# Sequence changes in a nanobody against a Flavobacteriaceae sugar transporter

The target is a sugar transporter from Flavobacteriaceae; the chain shown may be one domain of it.

Target sequence: MSKKKLEEGDIFYAHQNGKYFFGKILLDVSKRILLKEPQNLGLKFFSGCCLAQVYSGIYDTPNLENKEVIIPSTFIFTKYFYSKKYKVDWTHYDHEPIDYKELDFPEALQSVHQKGICFVKGELELKTKITSEQFDNEYKIMKGIKGSFNSLIDYACYYQDRKDLMEVESKRYLDWSDFRFSPKKRQEIYRQIGEDMNQSYYEMALKHSHDLGRFYQ

Starting nanobody sequence: QVQLVESGGGSVQAGGSLRLSCAASGNISDLKAMGWFRQGPGKEREGVASIYLRNGGAYYTDSVKGRFTISQDNAKNTIYLQMNSLKPEDTAMYFCAGDDDYFNPDSPSDEIDYWGRGTQVTVSS

In silico complex, binder last:
């Protein structure tokens, strides 16, 4: 009943300390992408994860009043939703189909053998001018976050100025692990890769011959 | 229930090679992924490699990329870890892992269902 597997498009709420927090499952990386393309460029770094969205609002009842978004997308290890060791309190709430052309992805750096330090966003893996020294010293492991289930609650509290509702302060935040939350660094990275920050992910990826739609037939 | 049995551990000089095997038995039709984790003296268990059983997709932790190769033989329900260019820091108890969902070396090990008893790998200077 509760604890049915969450699927892409499912909206759920989490309950902690008498408060309700809403999220949506956007993409199951392993099932949607990596079963078909196990060495997908950017997405191979997020095997075993799903992409989740966090809605704004911290509610006293489990009723979603609006669908404003505070976290457009973040990677979560899928296993955390079904933890056998830790009790996670979520409930299926609703379902809205995913429009893959509207998906957006965290923006990170990865060290790629024989290619160097690359910008990674969804399927994209684009060379940068960042040296290994700069990567280690200046970017504080901008490898992209792969969070726990509780990371979603932490982000909902932290980015809405409600640290008083957090059980444990998060060890990592998006403003130093996702360029979308770091405007000055983002401008520089987009300059280095020669891309426009104002295009959709789908448009940008298509320019690089990555049609996300091929996984949604 | 799934049983995982490792073999192939041993002692080797730095620069040498070893091949680990893990045979799966029992109710294995639900397994989607298998892999290798290791635990060195005084350290936490860490992921090494994983493989998706349906398509052979392989994933590695950074410290072993280019040196270790995970593979499978579906006819024998067995996975392998070929370990080349071994270093003293590779010394650890190596555990076979399996699950009815997908995981990678970074996945939280305490959320993975099935474990072997481990096989010791010791790399001398």
């Amino acid at each position: 009943m509760s604890k049915k597997k969450l699927e892409e498009g499912d909206i759920f709420y989490a309950h902690q300390n008498g408060k309700y927090f809403f999220g949506k499952i956007l993409l199951d990386v392993s099932k949607r992408i990596l079963l078909k393309e196990p060495q997908n460029l950017g997405l191979k770094f997020f095997s075993g994860c799903c992409l989740a969205q966090v809605y704004s609002g911290i509610y006293d009842t489990p009723n979603l009043e609006n669908k404003e978004v505070i976290i457009p997308s973040t990677f979560i290890f899928t296993k955390y939703f079904y933890s056998k060791k830790y009790k996670v309190d979520w409930t299926h709430y609703d379902h809205e189909p995913i429009d893959y052309k509207e998906l957006d992805f965290p923006e990170a750096l990865q060290s790629v053998h024989q290619k160097g330090i690359c910008f990674v966003k969804g399927e994209l893996e684009l060379k940068t001018k960042i040296t290994s020294e700069q990567f280690d010293n200046e970017y504080k492991i901008m490898k992209g976050i792969k969070g726990s289930f509780n990371s979603l609650i932490d982000y909902a509290c932290y980015y809405q100025d409600r640290k008083d509702l957090m059980e444990v302060e998060s060890k990592r935040y998006l403003d130093w692990s996702d360029f979308r939350f770091s405007p000055k660094k983002r401008q520089e990275i987009y300059r280095q890769i020669g891309e426009d920050m104002n295009q959709s992910y789908y448009e940008m990826a298509l320019k690089h011959s990555h049609d996300l739609g091929r996984f949604y037939q | 229930q799934v049983q995982l049995v490792e073999s192939g551990g041993g002692s080797v000089q730095a620069g040498g090679s070893l091949r680990l095997s893990c045979a799966a038995s029992g109710n294995i039709s639900d397994l989607k992924a298998m892999g290798w984790f290791r635990q060195g003296p005084g350290k936490e268990r860490e992921g090494v490699a994983s493989i998706y059983l349906r398509n052979g997709g392989a994933y590695y932790t950074d410290s072993v990329k280019g040196r270790f190769t995970i593979s499978q033989d579906n006819a024998k329900n067995t996975i392998y870890l070929q370990m080349n260019s071994l270093k003293p820091e590779d010394t650890a108890m190596y555990f076979c892992a399996g699950d009815d969902d997908y995981f990678n070396p970074d996945s939280p090990s305490d959320e993975i269902d099935y474990w072997g008893r481990g096989t010791q790998v010791t790399v001398s200077s």

Residues are numbered sequentially along each chain. Structures and binding effects alike are computed, plausible estimates at best, and none has been measured.

## 1. D to Q at position 110

The binder is altered by D to Q at position 110, in the third binding loop (CDR3). Its predicted grip on the target is thereby greatly loosened, and the change is not kept. In the starting design, binder D110 lies against the target's K85, forms a salt bridge with it, and hydrogen-bonds to the target's Y86. Glutamine is similar in polarity but has no charge, so it cannot form that salt bridge. The variant has no reliable predicted placement on the target, so its new contacts cannot be read. The lost charge pairing is a likely part of the reason.

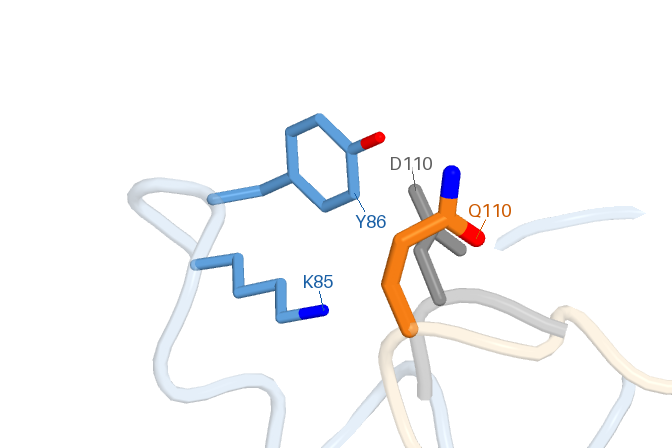
Close-up of D to Q at position 110, with the old side chain in gray, the new one in orange and the target's K85 and Y86 in blue. Dashes in these pictures mark polar contacts in a single prediction; the description keeps to bonds found in a majority of the models.

## 2. R to E at position 54

Carrying R to E at position 54, in the second binding loop (CDR2), the binder is predicted to bind better than the best design so far. It becomes the new best, and E54 is carried forward. The old arginine makes only marginal contact with the target's L35, whereas the glutamate rests against that residue. No salt bridge accompanies the change. The target surface around this loop does contain lysines, including K31 and K44, so replacing a positive charge with a negative one probably suits the surroundings. That is an inference from charge alone, as the modelled contacts show only the closer approach to L35.

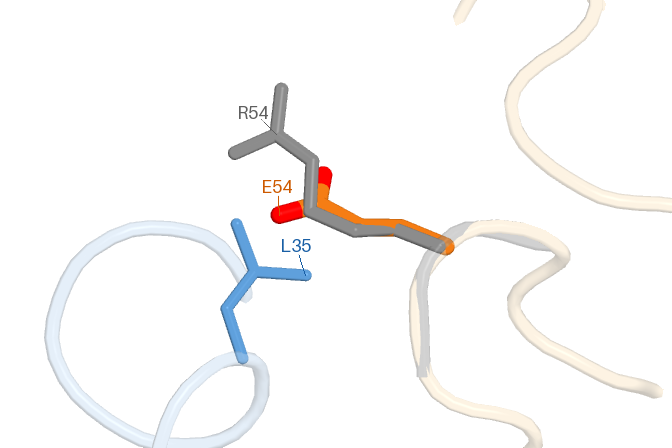
Close-up of R to E at position 54, with the target's L35.

## 3. E to P at position 111

Basically, E to P at position 111, in CDR3, pushes predicted binding nowhere: the variant comes out about level with the best design so far, which stays in place. Binder E111 touches the target's K79, Y80 and S83, hydrogen-bonds to S83, and makes a backbone hydrogen bond to K79. Proline keeps the backbone bond and the contact with K79, loses the contacts with Y80 and S83, and gains one with F77. The whole pose shifts as well. Binder Y52 gives up its contacts with the target's S30 and G48 and turns to L35 and S47. Gains and losses seem to offset each other, which suggests that the glutamate's side chain is not essential here.

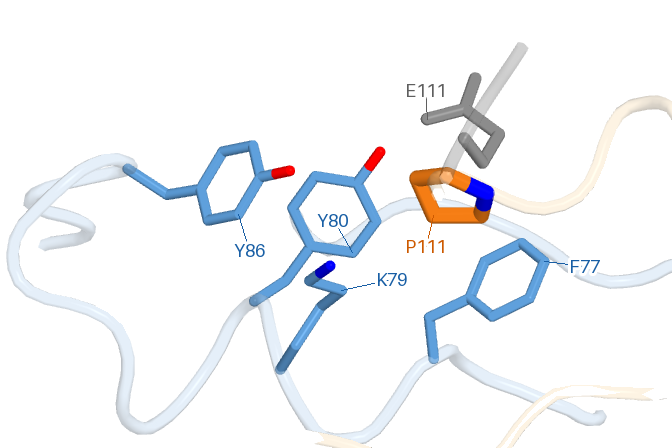
Close-up of E to P at position 111, with the old binder laid onto the new pose and the target's F77, K79, Y80 and Y86 shown.

## 4. N to G at position 55, D to E at position 101 and S to N at position 107

The variant with N to G at position 55 in CDR2, and D to E at position 101 and S to N at position 107 in CDR3, is built from the best design so far. Toward the target, it is predicted to be the stronger binder, and all three changes are carried forward. N55 had used its side chain to hydrogen-bond to the backbone of the target's L34 and L35; G55 makes no steady contact. N107 touches the target's F77 more lightly than S107 did. The visible gain is at position 101, where glutamate keeps the salt bridge with the target's K5 and also lies against T78 and K79. Its longer side chain may explain the added contact. Because the three changes came together, the improvement cannot be assigned to any one of them.

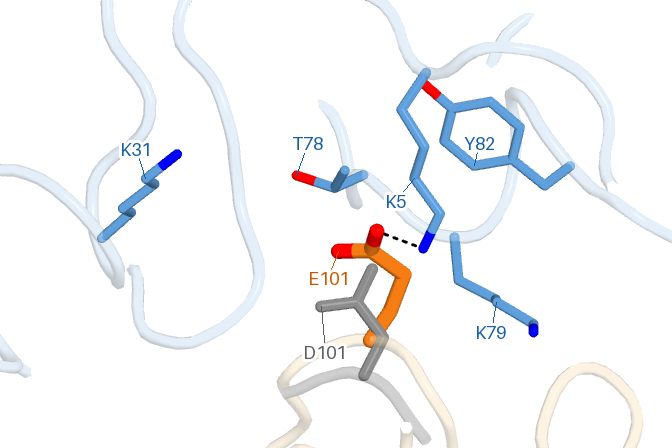
Close-up of D to E at position 101, with the target's K5, K31, T78, K79 and Y82.

## 5. Y to Q at position 102

The binder is altered by Y to Q at position 102, in CDR3. Its predicted hold on the target is thereby loosened by a large margin, and the tyrosine stays. In the best design so far, the ring of binder Y102 covers the target's S30 and L35. Glutamine is polar but has no aromatic ring, so it offers less surface to the hydrophobic L35. That loss probably matters, although the variant's position on the target is too uncertain for its contacts to be compared.

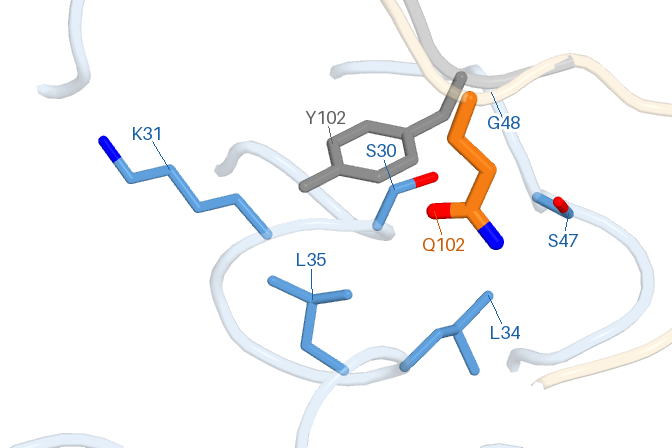
Close-up of Y to Q at position 102, with the variant laid onto the earlier design's pose and the target's S30, K31, L34, L35, S47 and G48 shown.

## 6. N to F at position 107 and D to I at position 110

Carrying N to F at position 107 and D to I at position 110, both in CDR3, the binder is predicted to bind far worse than the best design so far, which is retained. F107 finds new contacts with the target's K44 and F45, and I110 settles against F77. In exchange, D110's salt bridge with the target's K85 is gone. Elsewhere, binder Y52 loses its contacts with S30, and Y59 loses its hydrogen bond to the backbone of P38. The added hydrophobic contact evidently does not make up for these losses in the model, though the pair cannot show which change does more harm.

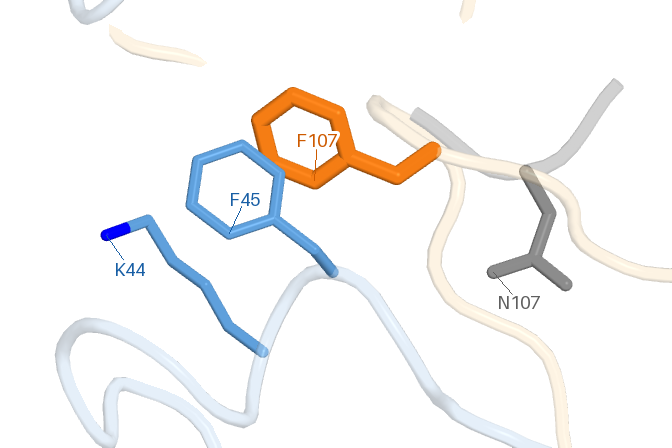
Close-up of N to F at position 107, with the old binder laid onto the new pose and the target's K44 and F45 shown.

## 7. D to S at position 99 and D to S at position 110

Basically, D to S at position 99 together with D to S at position 110 pushes predicted binding sharply downward, and neither change is kept. Both sites are in CDR3. D99 had formed a salt bridge with the target's K79, and D110 one with K85. Serine is short and uncharged, and at both sites it makes only slight contact: S99 with K79, S110 with F77. Binder Y52 also moves from S30 toward P38. Losing two charge pairs at once is a reasonable explanation, but their separate shares remain unknown.

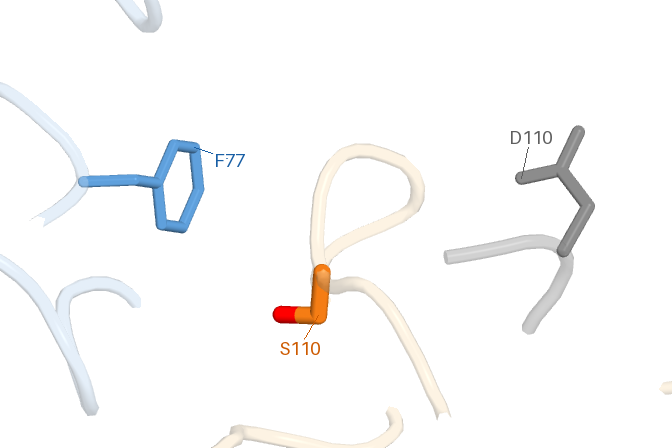
Close-up of D to S at position 110, with the old binder laid onto the new pose and the target's F77 shown.

## 8. E to D at position 101 and D to S at position 110

The variant with E to D at position 101 and D to S at position 110 is built from the best design so far. Toward the target, it is predicted to be much the weaker binder, and both CDR3 changes are dropped. E101 had paired with the target's K5 while lying against T78 and K79. The shorter aspartate has no salt bridge in this model and only grazes G48, T78 and K79. S110 likewise has no pairing with K85 and lightly meets Y80. Two charge contacts disappear together, so the result does not show how much position 101 contributes alone.

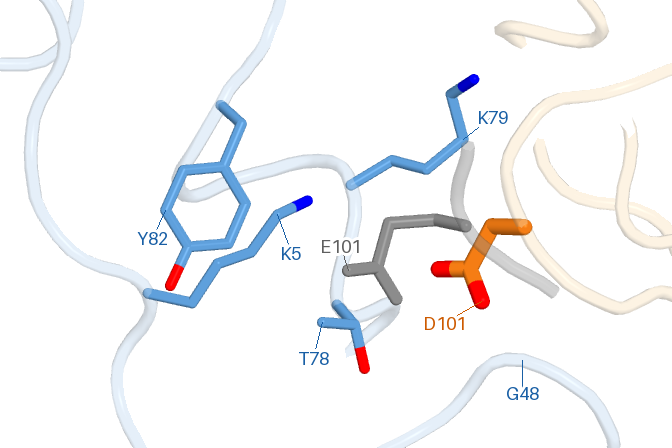
Close-up of E to D at position 101, with the target's K5, G48, T78, K79 and Y82.

## 9. Y to E at position 102

The binder is altered by Y to E at position 102. Its predicted grip on the target is thereby greatly loosened, so the tyrosine again remains. Here the replacement does form contacts: E102 touches the target's S30 and S47 and hydrogen-bonds to both. What it lacks is the tyrosine's contact with L35, and binder Y52 loses its own contacts with S30 and S47. A charged side chain is a poor substitute for an aromatic ring beside a leucine, which may be why the new hydrogen bonds do not compensate.

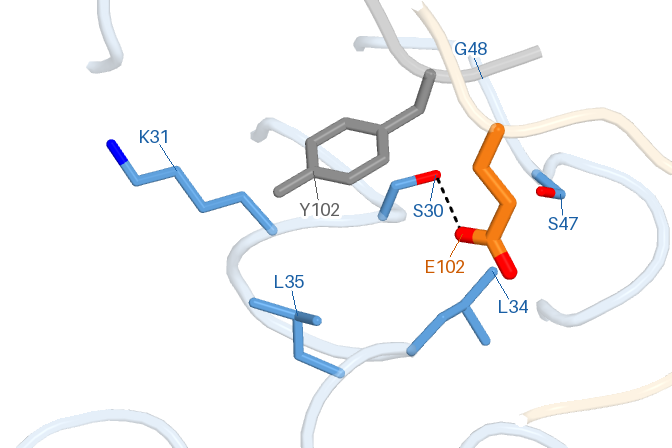
Close-up of Y to E at position 102, with the target's S30, K31, L34, L35, S47 and G48.

## 10. Y to V at position 52, Y to F at position 102 and D to T at position 106

Carrying Y to V at position 52 in CDR2, and Y to F at position 102 and D to T at position 106 in CDR3, the binder is predicted to bind far worse than the best design so far, which stands unchanged. Y52 had hydrogen-bonded to the target's S30 and S47 and lain against S30, L34 and L35. Valine is smaller and cannot form those side-chain hydrogen bonds, a plausible source of trouble. Phenylalanine keeps the ring at position 102, while D106 had made only faint contact with F45. The variant has no dependable pose, so blame cannot be divided among the three.

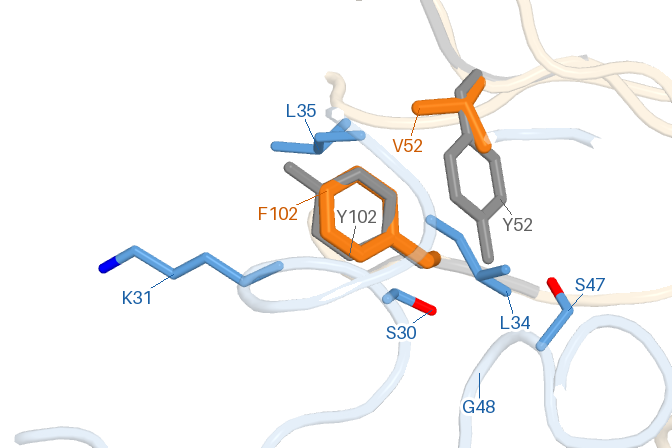
Close-up of Y to F at position 102 and Y to V at position 52, with the variant laid onto the earlier design's pose and the target's S30, K31, L34, L35, S47 and G48 shown.

## 11. Y to R at position 59

Basically, Y to R at position 59, at the end of CDR2, pushes predicted binding steeply downward, and the tyrosine is retained. Binder Y59 uses its side chain to hydrogen-bond to the backbone of the target's P38. Arginine could also hydrogen-bond, but it brings a positive charge to an area that includes the target's K44. Repulsion is therefore a possible reason. The model does not settle on a trustworthy placement, so the contacts cannot confirm it.

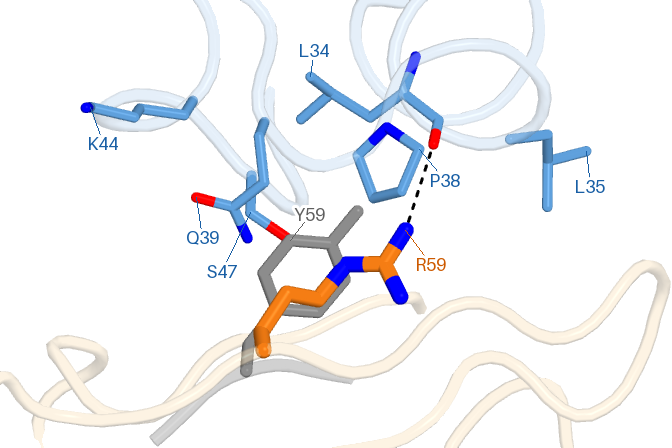
Close-up of Y to R at position 59, with the target's L34, L35, P38, Q39, K44 and S47.

## 12. E to G at position 101 and D to N at position 110

The variant with E to G at position 101 and D to N at position 110 is built from the best design so far. Toward the target, it is predicted to be far the weaker binder, and neither change is carried forward. Glycine removes the side chain that had paired with the target's K5 and touched T78 and K79. Asparagine is close to aspartate in size but lacks the charge that had paired with K85. The loss of both negative charges is the likeliest cause, though the variant's pose is too unsure to show what replaces them.

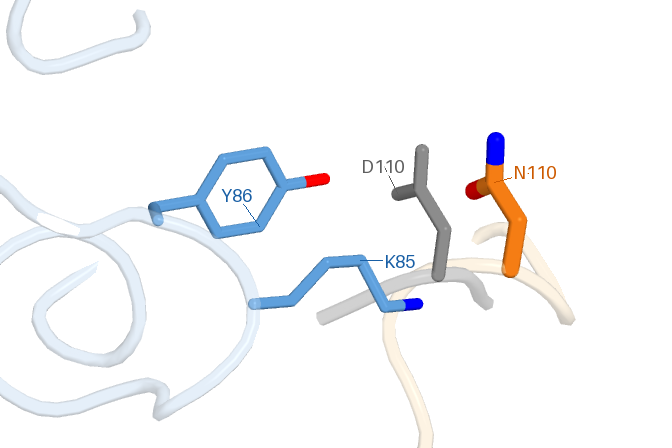
Close-up of D to N at position 110, with the target's K85 and Y86.

## 13. E to D at position 101, D to Y at position 106 and N to H at position 107

The binder is altered by E to D at position 101, D to Y at position 106 and N to H at position 107, all in CDR3. Its predicted grip on the target is thereby loosened severely, and the best design so far is kept. E101 had the strongest contacts of the three, with K5, T78 and K79; D106 and N107 had only brushed F45 and F77. Aspartate keeps the charge at position 101, so charge loss there cannot be the explanation. With no reliable pose and three simultaneous changes, the cause stays open.

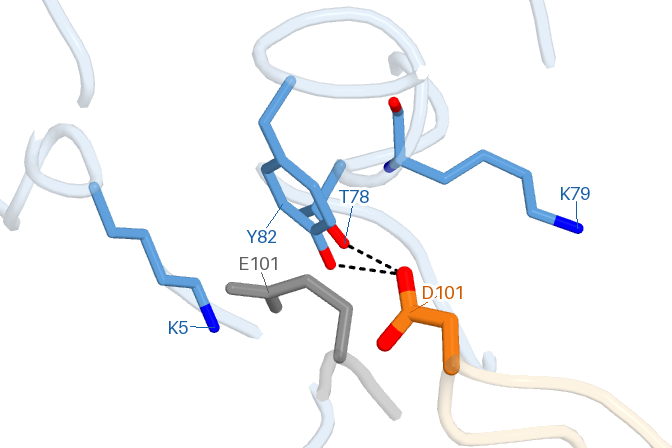
Close-up of E to D at position 101, with the target's K5, T78, K79 and Y82.

## 14. N to D at position 104 and E to L at position 111

Carrying N to D at position 104 and E to L at position 111, both in CDR3, the binder is predicted to bind better than the best design so far. It takes over as the best, with both changes kept. D104 still rests against the target's S47 and adds a salt bridge with K146. L111 gives up the hydrogen bond to S83 but lies against K79, Y80 and Y86. Nearby, D110 regains its hydrogen bond to Y86. An added charge pair and a hydrophobic side chain beside two tyrosines both fit the improvement, but the two changes were not tested apart.

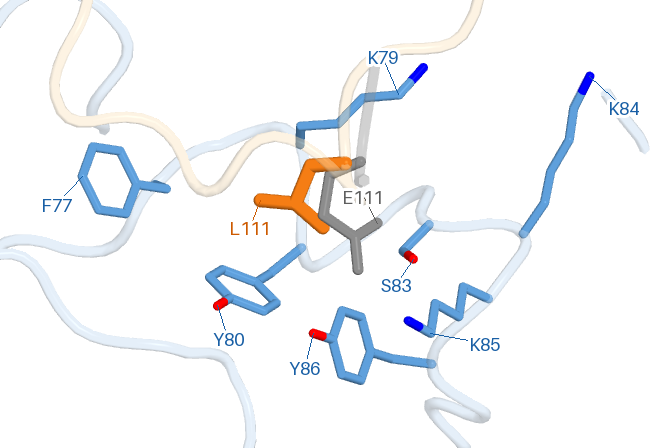
Close-up of E to L at position 111, with the target's F77, K79, Y80, S83, K84, K85 and Y86.

## The overall best design

The last variant is the overall best, and it is predicted to bind far better than the starting nanobody. It carries E54, G55, E101, D104, N107 and L111.

Final nanobody sequence: QVQLVESGGGSVQAGGSLRLSCAASGNISDLKAMGWFRQGPGKEREGVASIYLEGGGAYYTDSVKGRFTISQDNAKNTIYLQMNSLKPEDTAMYFCAGDDEYFDPDNPSDLIDYWGRGTQVTVSS

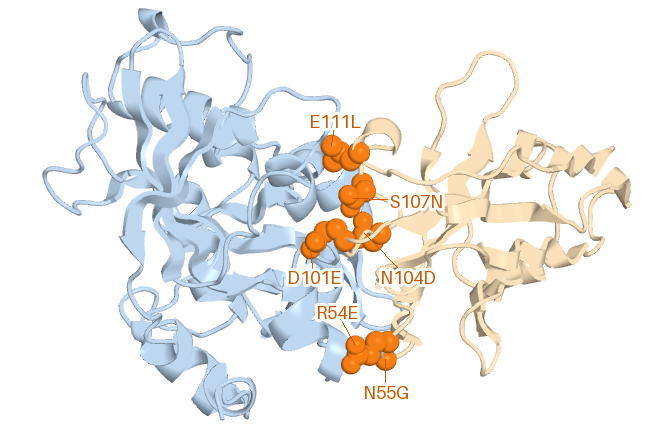
The whole final complex, with the target in pale blue, the binder in pale orange and the side chains that differ from the start as orange spheres.

## What this target wants from a binder

The predictions favor a negatively charged CDR3 facing the target's lysines. Position 110 is the clearest case: aspartate pairs with K85, and glutamine alone is enough to spoil predicted binding. Isoleucine, serine and asparagine also fare badly there, though always alongside other changes. Glutamate at 101, facing K5 and K79, and aspartates at 99 and 104, facing K79 and K146, fit the same pattern with less certainty, because none was tested alone.

Tyrosine is favored at positions 102 and 59, where the single replacements tried all fail. At 102 it covers S30 and L35; at 59 it reaches the backbone of P38. Tyrosine at 52 also looks useful, but its only replacement came with two others.

In CDR2, position 54 favors glutamate over arginine. Position 111 is more forgiving: proline changes little, and leucine belongs to the best design. The predictions advise against removing the acid at 110, replacing the tyrosine at 102 with a polar or charged side chain, or placing arginine at 59. New hydrophobic contacts or hydrogen bonds do not reliably repay such losses.